Shaping a nanobody against Borrelia acylphosphatase

How does a binder grip a patch rich in charged and polar side chains, where each hydrogen bond must compete with water? That is the problem at this site on acylphosphatase from Borrelia garinii subsp. bavariensis, where a helix, a loop and a strand lie together.

Target: MYKQQYFISGKVQGVGFRFFTEQIANNMKLKGFVKNLNDGRVEIVAFFNTNEQMKKFEKLLKNGNKYSNIENIEKKTLDENYPFQFNNFKIYY

Starting nanobody: DVQLQASGGGSVQAGGSLRLSCVASQNIDDLFSMGWYRQVPGSQRERVALISGSNITYAGSVEGRFTISRDNAKNSIYLQMNNLKPEDSAVYYCRANYFGVYWGQGTQVTVSS

Predicted starting complex, target first:
Amino acid sequence: MYKQQYFISGKVQGVGFRFFTEQIANNMKLKGFVKNLNDGRVEIVAFFNTNEQMKKFEKLLKNGNKYSNIENIEKKTLDENYPFQFNNFKIYY
Amino acid sequence: DVQLQASGGGSVQAGGSLRLSCVASQNIDDLFSMGWYRQVPGSQRERVALISGSNITYAGSVEGRFTISRDNAKNSIYLQMNNLKPEDSAVYYCRANYFGVYWGQGTQVTVSS
């Protein structure tokens, strides 16, 4: 189980980026969430069963949608003490 | 680690042109973004131009005068700087993002009136 947290900076709010992320995650049957942060970043938490699944998600995320402009992606591995569990992948508002 | 080597700085008179180059140590198609930033002494680095996927962004102060481009075969990006002004004088840095930020060595651009 790979648990990853991503922080996405750039032109990523108000351009359909959360919907784009949700579409990828649902197609891959991932669990987690995506939400806008008050500082203009997008936060993504996603749980993966394999390293290959994780790398595929990251490659699709990198391409972005037509209207986004990614300046930074920062990644943090979440450990077993991370308290939240997910049954699906949701956009949080 | 992404290693970046920037070059092409120099001195020119106002109205002149320079072209900066930056070579990456890995395939630039794998990076999340690449771009150019600049810094004058006593100030923070500011974004000049950024490539992210197929999208390009410029700072307002350089739009229409500067053009960023990429050459995947040479693992390079370029900054064509036309109609240079004294306020464009700075150290220019190549920058990449790939789960972390990586900077090249600075290259000095000096524009005299």
């Amino acid at each position: 189980m790979y648990k990853q947290q991503y922080f996405i900076s750039g032109k990523v709010q108000g351009v359909g980026f959360r919907f784009f992320t949700e579409q990828i995650a649902n197609n891959m049957k991932l669990k987690g969430f995506v939400k806008n942060l008050n500082d203009g970043r997008v936060e993504i938490v996603a749980f993966f069963n394999t390293n290959e699944q994780m790398k595929k998600f990251e490659k699709l995320l990198k391409n972005g949608n037509k209207y986004s402009n990614i300046e930074n992606i920062e990644k943090k591995t979440l450990d077993e003490n991370y308290p939240f569990q997910f049954n699906n992948f949701k956009i949080y508002y | 680690d992404v290693q970046l080597q920037a070059s092409g700085g120099g001195s020119v008179q106002a109205g002149g042109s320079l072209r900066l180059s930056c070579v990456a140590s890995q395939n630039i198609d794998d990076l999340f973004s690449m771009g150019w930033y600049r810094q004058v002494p006593g100030s923070q680095r500011e974004r000049v131009a950024l490539i992210s996927g197929s999208n390009i962004t410029y700072a307002g102060s350089v739009e229409g005068r500067f053009t960023i481009s990429r050459d995947n075969a040479k693992n390079s990006i370029y900054l064509q700087m036309n109609n240079l002004k004294p306020e464009d004088s700075a150290v220019y840095y190549c920058r990449a993002n790939y789960f972390g930020v990586y900077w090249g060595q600075g290259t000095q651009v000096t524009v005299s009136s």

Numbering is sequential along each chain, not by an antibody scheme. All structures and binding outcomes here are computational estimates, and none has been measured. Each variant is built on and compared with the template, the best design so far.

Variant 1. What does F32→R do? This CDR1 phenylalanine rests against target K62 and I73. Result: Predicted affinity decreases, and no reliable binding pose emerges. A positive charge probably suits neither the neighboring lysine nor the nonpolar isoleucine.

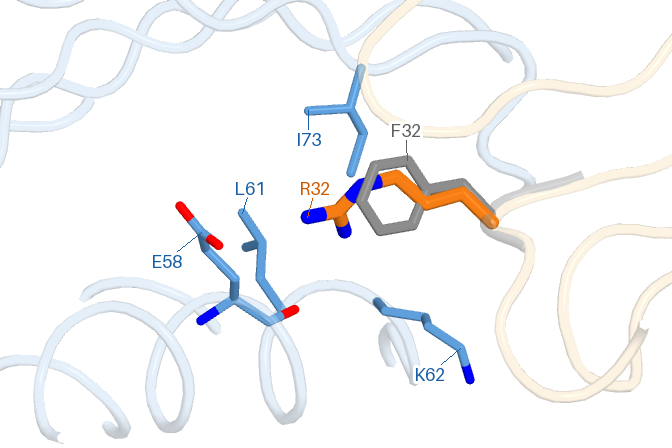
F32→R overlaid on the template's pose near target E58, L61, K62 and I73, with the old side chain gray, the new one orange and target residues blue. Dashes in these pictures mark polar contacts in a single prediction; some don't hold up in repeat predictions, and the text doesn't count them.

Variant 2. How does D29→P/S33→T/N97→T fare? In CDR1, D29's backbone hydrogen-bonds to target K62, and S33 bonds to target E71's backbone. In CDR3, N97 bonds to target N72 and the I73 backbone. Result: It comes out behind in the prediction, with its placement uncertain. Each mutation could disturb a hydrogen bond, so none can be singled out.

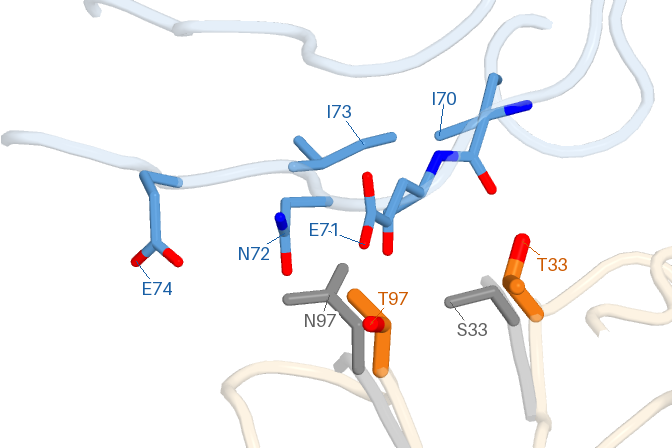
S33→T and N97→T overlaid on the template's pose along target I70 to E74.

Variant 3. What follows from S33→N? The serine lies against target E71 and bonds to its backbone. Result: The predicted effect is negative, and docking is unresolved. Asparagine is also polar, but may be too long for this close approach.

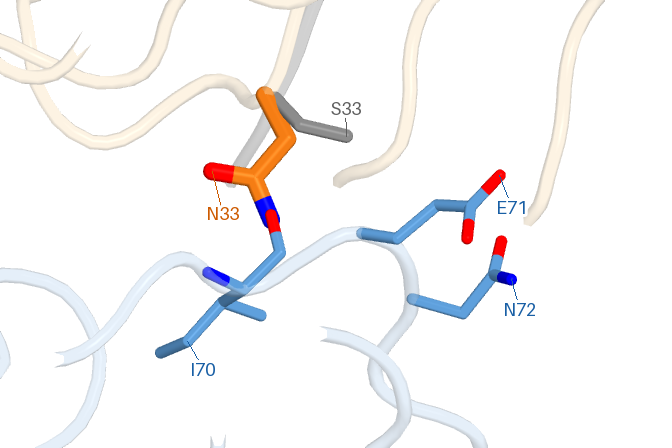
S33→N overlaid on the template's pose beside target I70, E71 and N72.

Variant 4. What about D30→E? This CDR1 aspartate only grazes target K62. Result: The variant is inferior by the score and has no dependable pose. The charge is unchanged, and so faint a contact does not explain the loss.

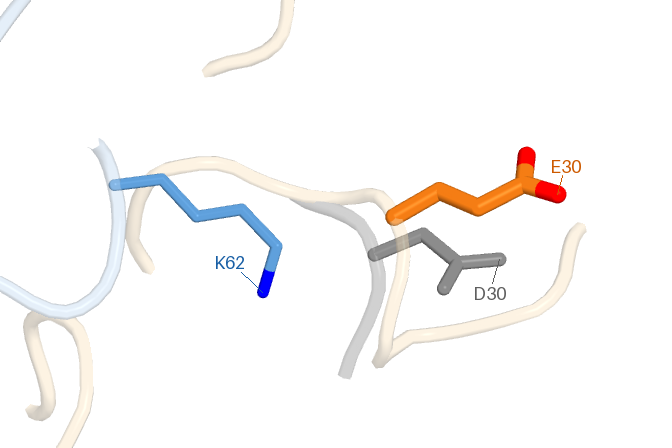
D30→E near target K62.

Variant 5. What happens with S52→G? This CDR2 serine sits against target N69 and I70 and bonds to the I70 backbone. Result: Predicted affinity increases greatly, and this becomes the template. G52 uses its backbone to bond to N69 and to the I70 backbone. Binder S54 gains a backbone bond with target N63, while binder N55 reaches the target's K66 backbone and S68. Removing the side chain probably lets CDR2 settle closer.

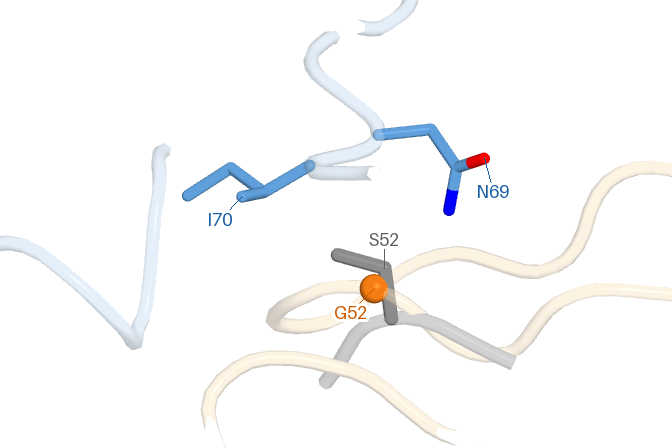
S52→G beside target N69 and I70.

Variant 6. How does N97→L compare? The asparagine lies on target N72, bonding to it and to the I73 backbone. Result: It falls far behind in the prediction, without a credible pose. Leucine is similar in size but lacks the amide, suggesting that the hydrogen bonds matter.

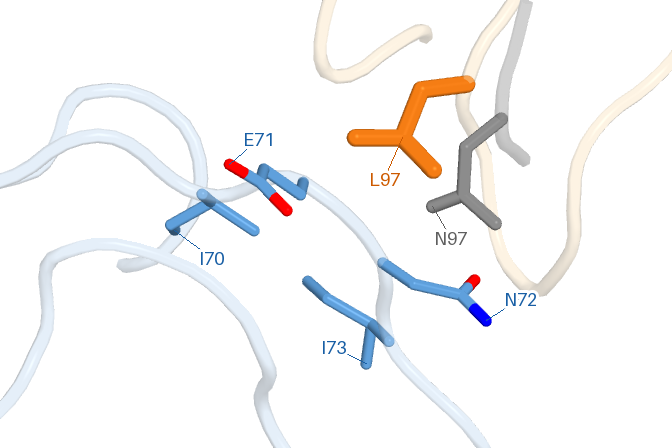
N97→L beside target I70 to I73.

Variant 7. What does N55→K do? This CDR2 asparagine bonds to the backbone of target N65, K66 and S68, and its own backbone bonds to target N69. Result: The predicted effect is strongly negative, and no clear pose is found. With the rest of CDR2 unchanged, lysine apparently cannot replace the amide's bonds.

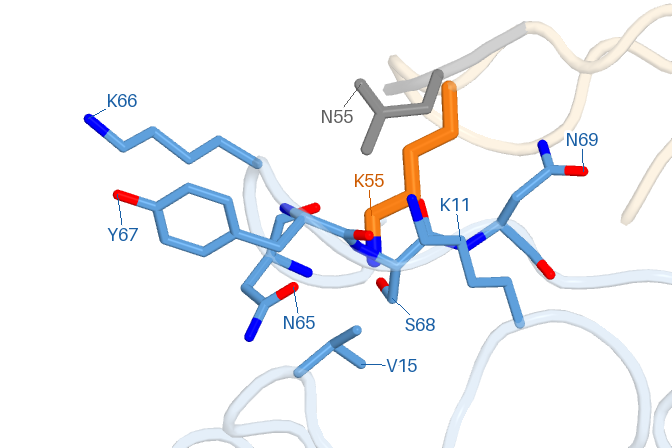
N55→K overlaid on the template's pose near target K11, V15 and N65 to N69.

Variant 8. What about G53→S/S54→K/N55→K together? In CDR2, G53 skims target K62 and N63, S54 bonds to the target backbone at N63 and N65, and N55 holds the target loop. Result: The combination is superior by the score and becomes the template. S53 nestles against target I70 and bonds to its backbone, K54 bonds to the N63 backbone, and S53, K54 and K55 all bond to target N69 through their backbones. Binder G52 and T57 lose their bonds to N69, and binder Y37 its bond to target E71, while binder F99 gains a backbone bond with target I73. Since N55→K alone scores poorly, its neighbors probably allow a different loop arrangement.

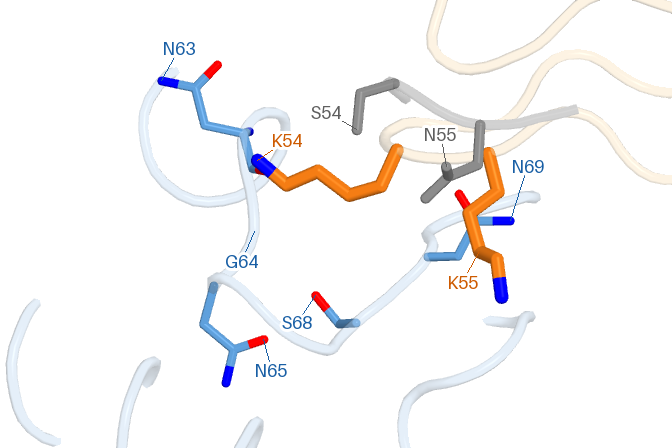
S54→K and N55→K near target N63, G64, N65, S68 and N69, with the old binder overlaid on the new pose.

Variant 9. What follows from G100→R? This CDR3 glycine has only marginal contact with target I73. Result: It comes out ahead in the prediction and is carried forward. Arginine is just as peripheral, but neighboring F99 gains a backbone bond with target K75. Replacing flexible glycine may steady CDR3 along the strand.

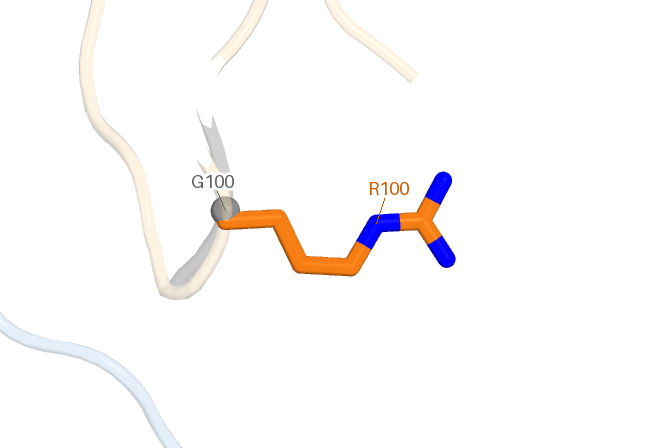
G100→R, with no target residue close enough to draw.

Variant 10. How does L50→Q fare? This CDR2 leucine leans on target E71. Result: Predicted affinity decreases sharply, leaving the pose in doubt. Leucine may cover the glutamate's hydrocarbon portion better than a polar amide can.

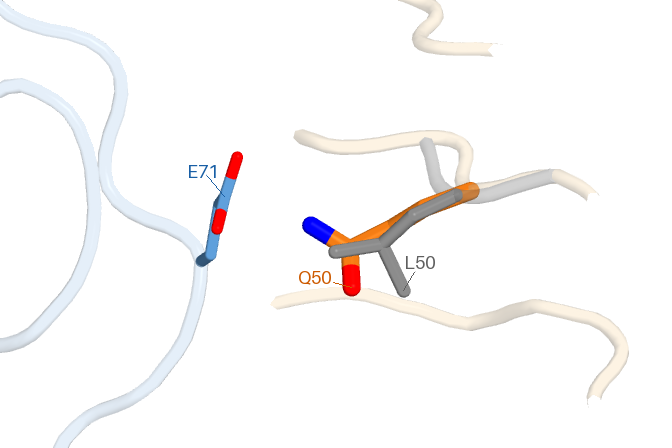
L50→Q overlaid on the template's pose beside target E71.

Variant 11. What does L31→Q/R95→S/F99→I do? L31 in CDR1 brushes target K62. In CDR3, R95 bonds to target N72, while F99 contacts target Y6, E58, I73 and K75 and pairs with the strand's backbone. Result: The variant is far inferior by the score and finds no convincing placement. Losing the aromatic ring or the arginine's reach could be responsible, but the mutations are not tested separately.

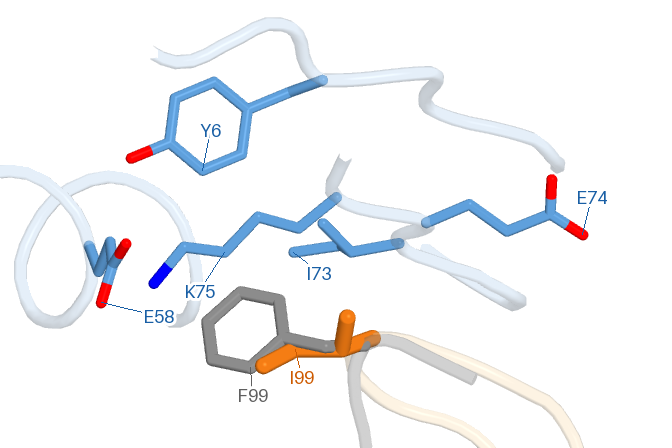
F99→I overlaid on the template's pose near target Y6, E58, I73, E74 and K75.

Variant 12. What happens with V101→L? This CDR3 valine lightly touches target N72 and E74. Result: The prediction is essentially unchanged, and the template stays. Leucine only grazes N72, while binder R95 trades its bond to N72 for one to the target's E71 backbone. This fringe position seems to tolerate either side chain.

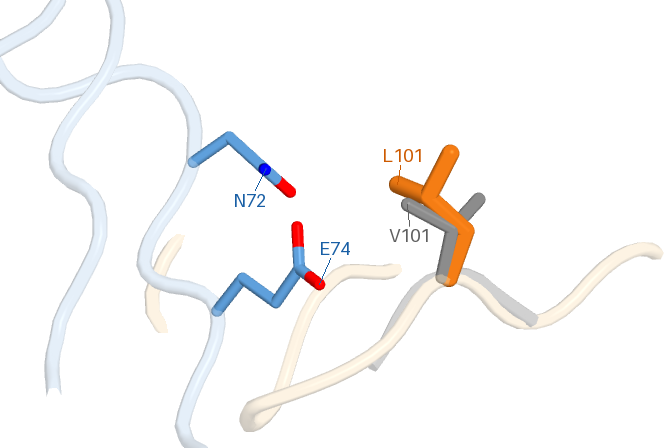
V101→L near target N72 and E74.

Variant 13. What about M34→I? This CDR1 methionine makes no lasting contact with the target. Result: The predicted effect is positive, and this becomes the template. Isoleucine makes no lasting contact either, so the interface offers no explanation. It might support CDR1 from within the nanobody.

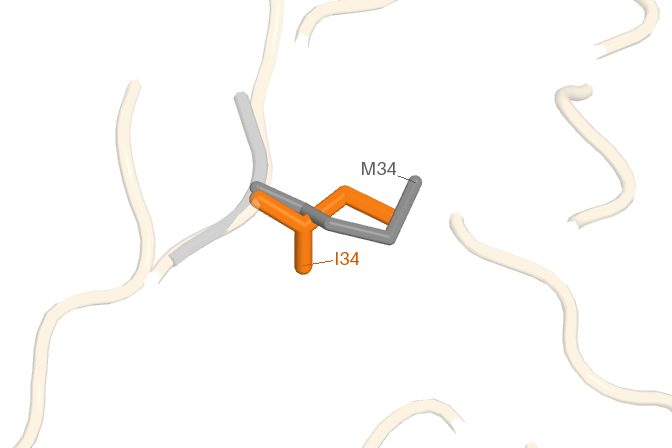
M34→I, with no target residue near enough to show.

Variant 14. How does S53→H compare? The serine fits against target I70, bonding to its backbone and to target N69. Result: Predicted affinity decreases steeply, and no trustworthy pose appears. A ring is probably too bulky where glycine and serine have both fitted.

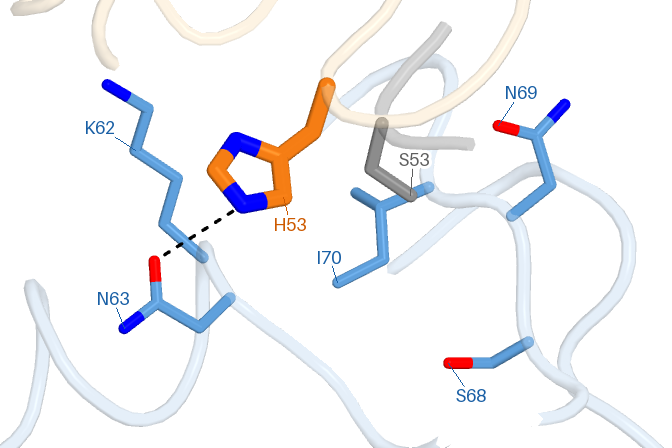
S53→H near target K62, N63, S68, N69 and I70.

Variant 15. What does S33→T do by itself? The serine still touches target E71 and bonds to its backbone. Result: It comes out far behind in the prediction. Threonine keeps the contact but loses the bond. Binder L31 moves against target K59 and K62, and binder N97's backbone bonds to K62, but D29 loses its bond to K62 and F32 leaves K62 and I73. The extra methyl group appears to displace CDR1.

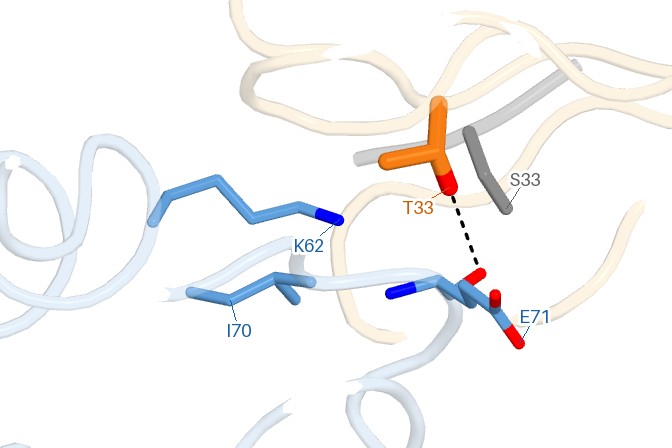
S33→T near target K62, I70 and E71.

Variant 16. What follows from F32→W? The phenylalanine sits on target K62 and I73. Result: The predicted effect is strongly negative. Tryptophan keeps both contacts and adds target L61 and I70, and binder L31's backbone bonds to K62. These gains do not explain the decline, though the larger ring may strain the fit.

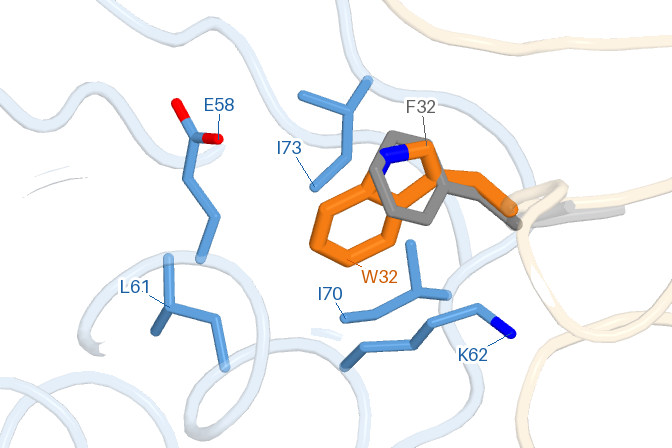
F32→W among target E58, L61, K62, I70 and I73.

Variant 17. How does S33→N/S53→G/K55→N fare? S33 bonds to the target's E71 backbone, S53 to target N69 and I70, and K55 to N69. Result: It is much inferior by the score, with no settled pose. S33→N is unfavorable alone in variant 3 and may contribute, but the CDR2 reversions could also undo that loop's arrangement.

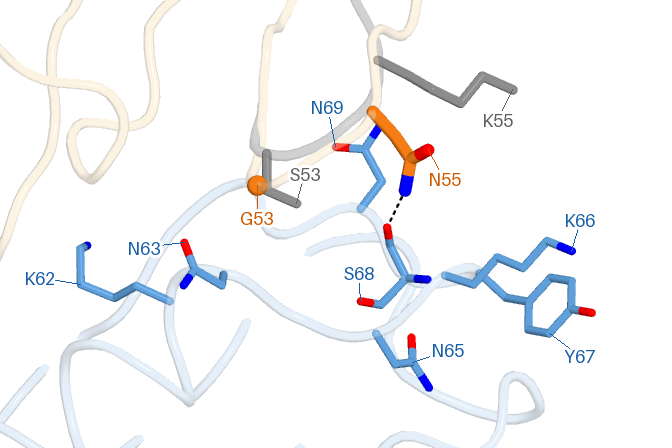
S53→G and K55→N near target K62, N63 and N65 to N69.

Variant 18. What happens with N97→G? The asparagine still bonds to target N72 and the I73 backbone. Result: Predicted affinity decreases greatly. Glycine makes no stable contact. Binder F32 and S33 now meet target N72, and binder Y98 meets K62, but the D29 bond to K62, S33's packing on E71 and F99's backbone bond with I73 disappear. As with leucine, losing the amide seems to remove an anchor.

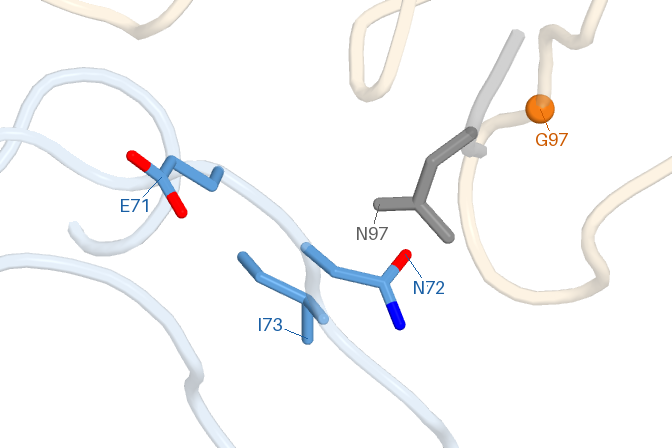
N97→G beside target E71, N72 and I73.

The best design is variant 13, which carries M34→I/S52→G/G53→S/S54→K/N55→K/G100→R. It is far ahead of the starting nanobody in the prediction, and its interface is modelled with confidence.

Final nanobody: DVQLQASGGGSVQAGGSLRLSCVASQNIDDLFSIGWYRQVPGSQRERVALIGSKKITYAGSVEGRFTISRDNAKNSIYLQMNNLKPEDSAVYYCRANYFRVYWGQGTQVTVSS

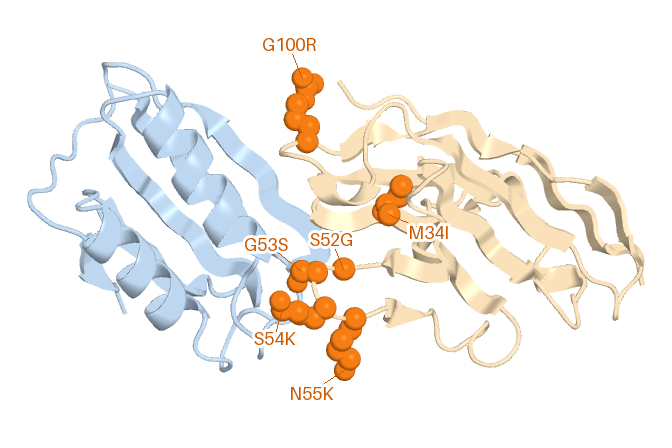
The final complex, with the target pale blue, the binder pale orange and side chains that differ from the start as orange spheres.

What does this target want? The predictions favor close hydrogen bonding to its backbone from I70 to K75. On the binder, that means serine at 33, asparagine at 97 and a CDR2 with glycine at 52 and serine at 53, followed by K54 and K55, whose backbones engage target N69. F32 and F99 supply aromatic packing around target I73. L50 covers target E71, framework R47 forms a salt bridge with it, and R95 bonds to target N72. Arginine at 100 and isoleucine at 34 appear to help indirectly.

The predictions disfavor larger side chains at binder positions 33 and 53, arginine or tryptophan at 32, glutamate at 30, glutamine at 50 and loss of the amide at 97. Lysine at 55 is favored only alongside the neighboring mutations, so CDR2 is best judged as a unit.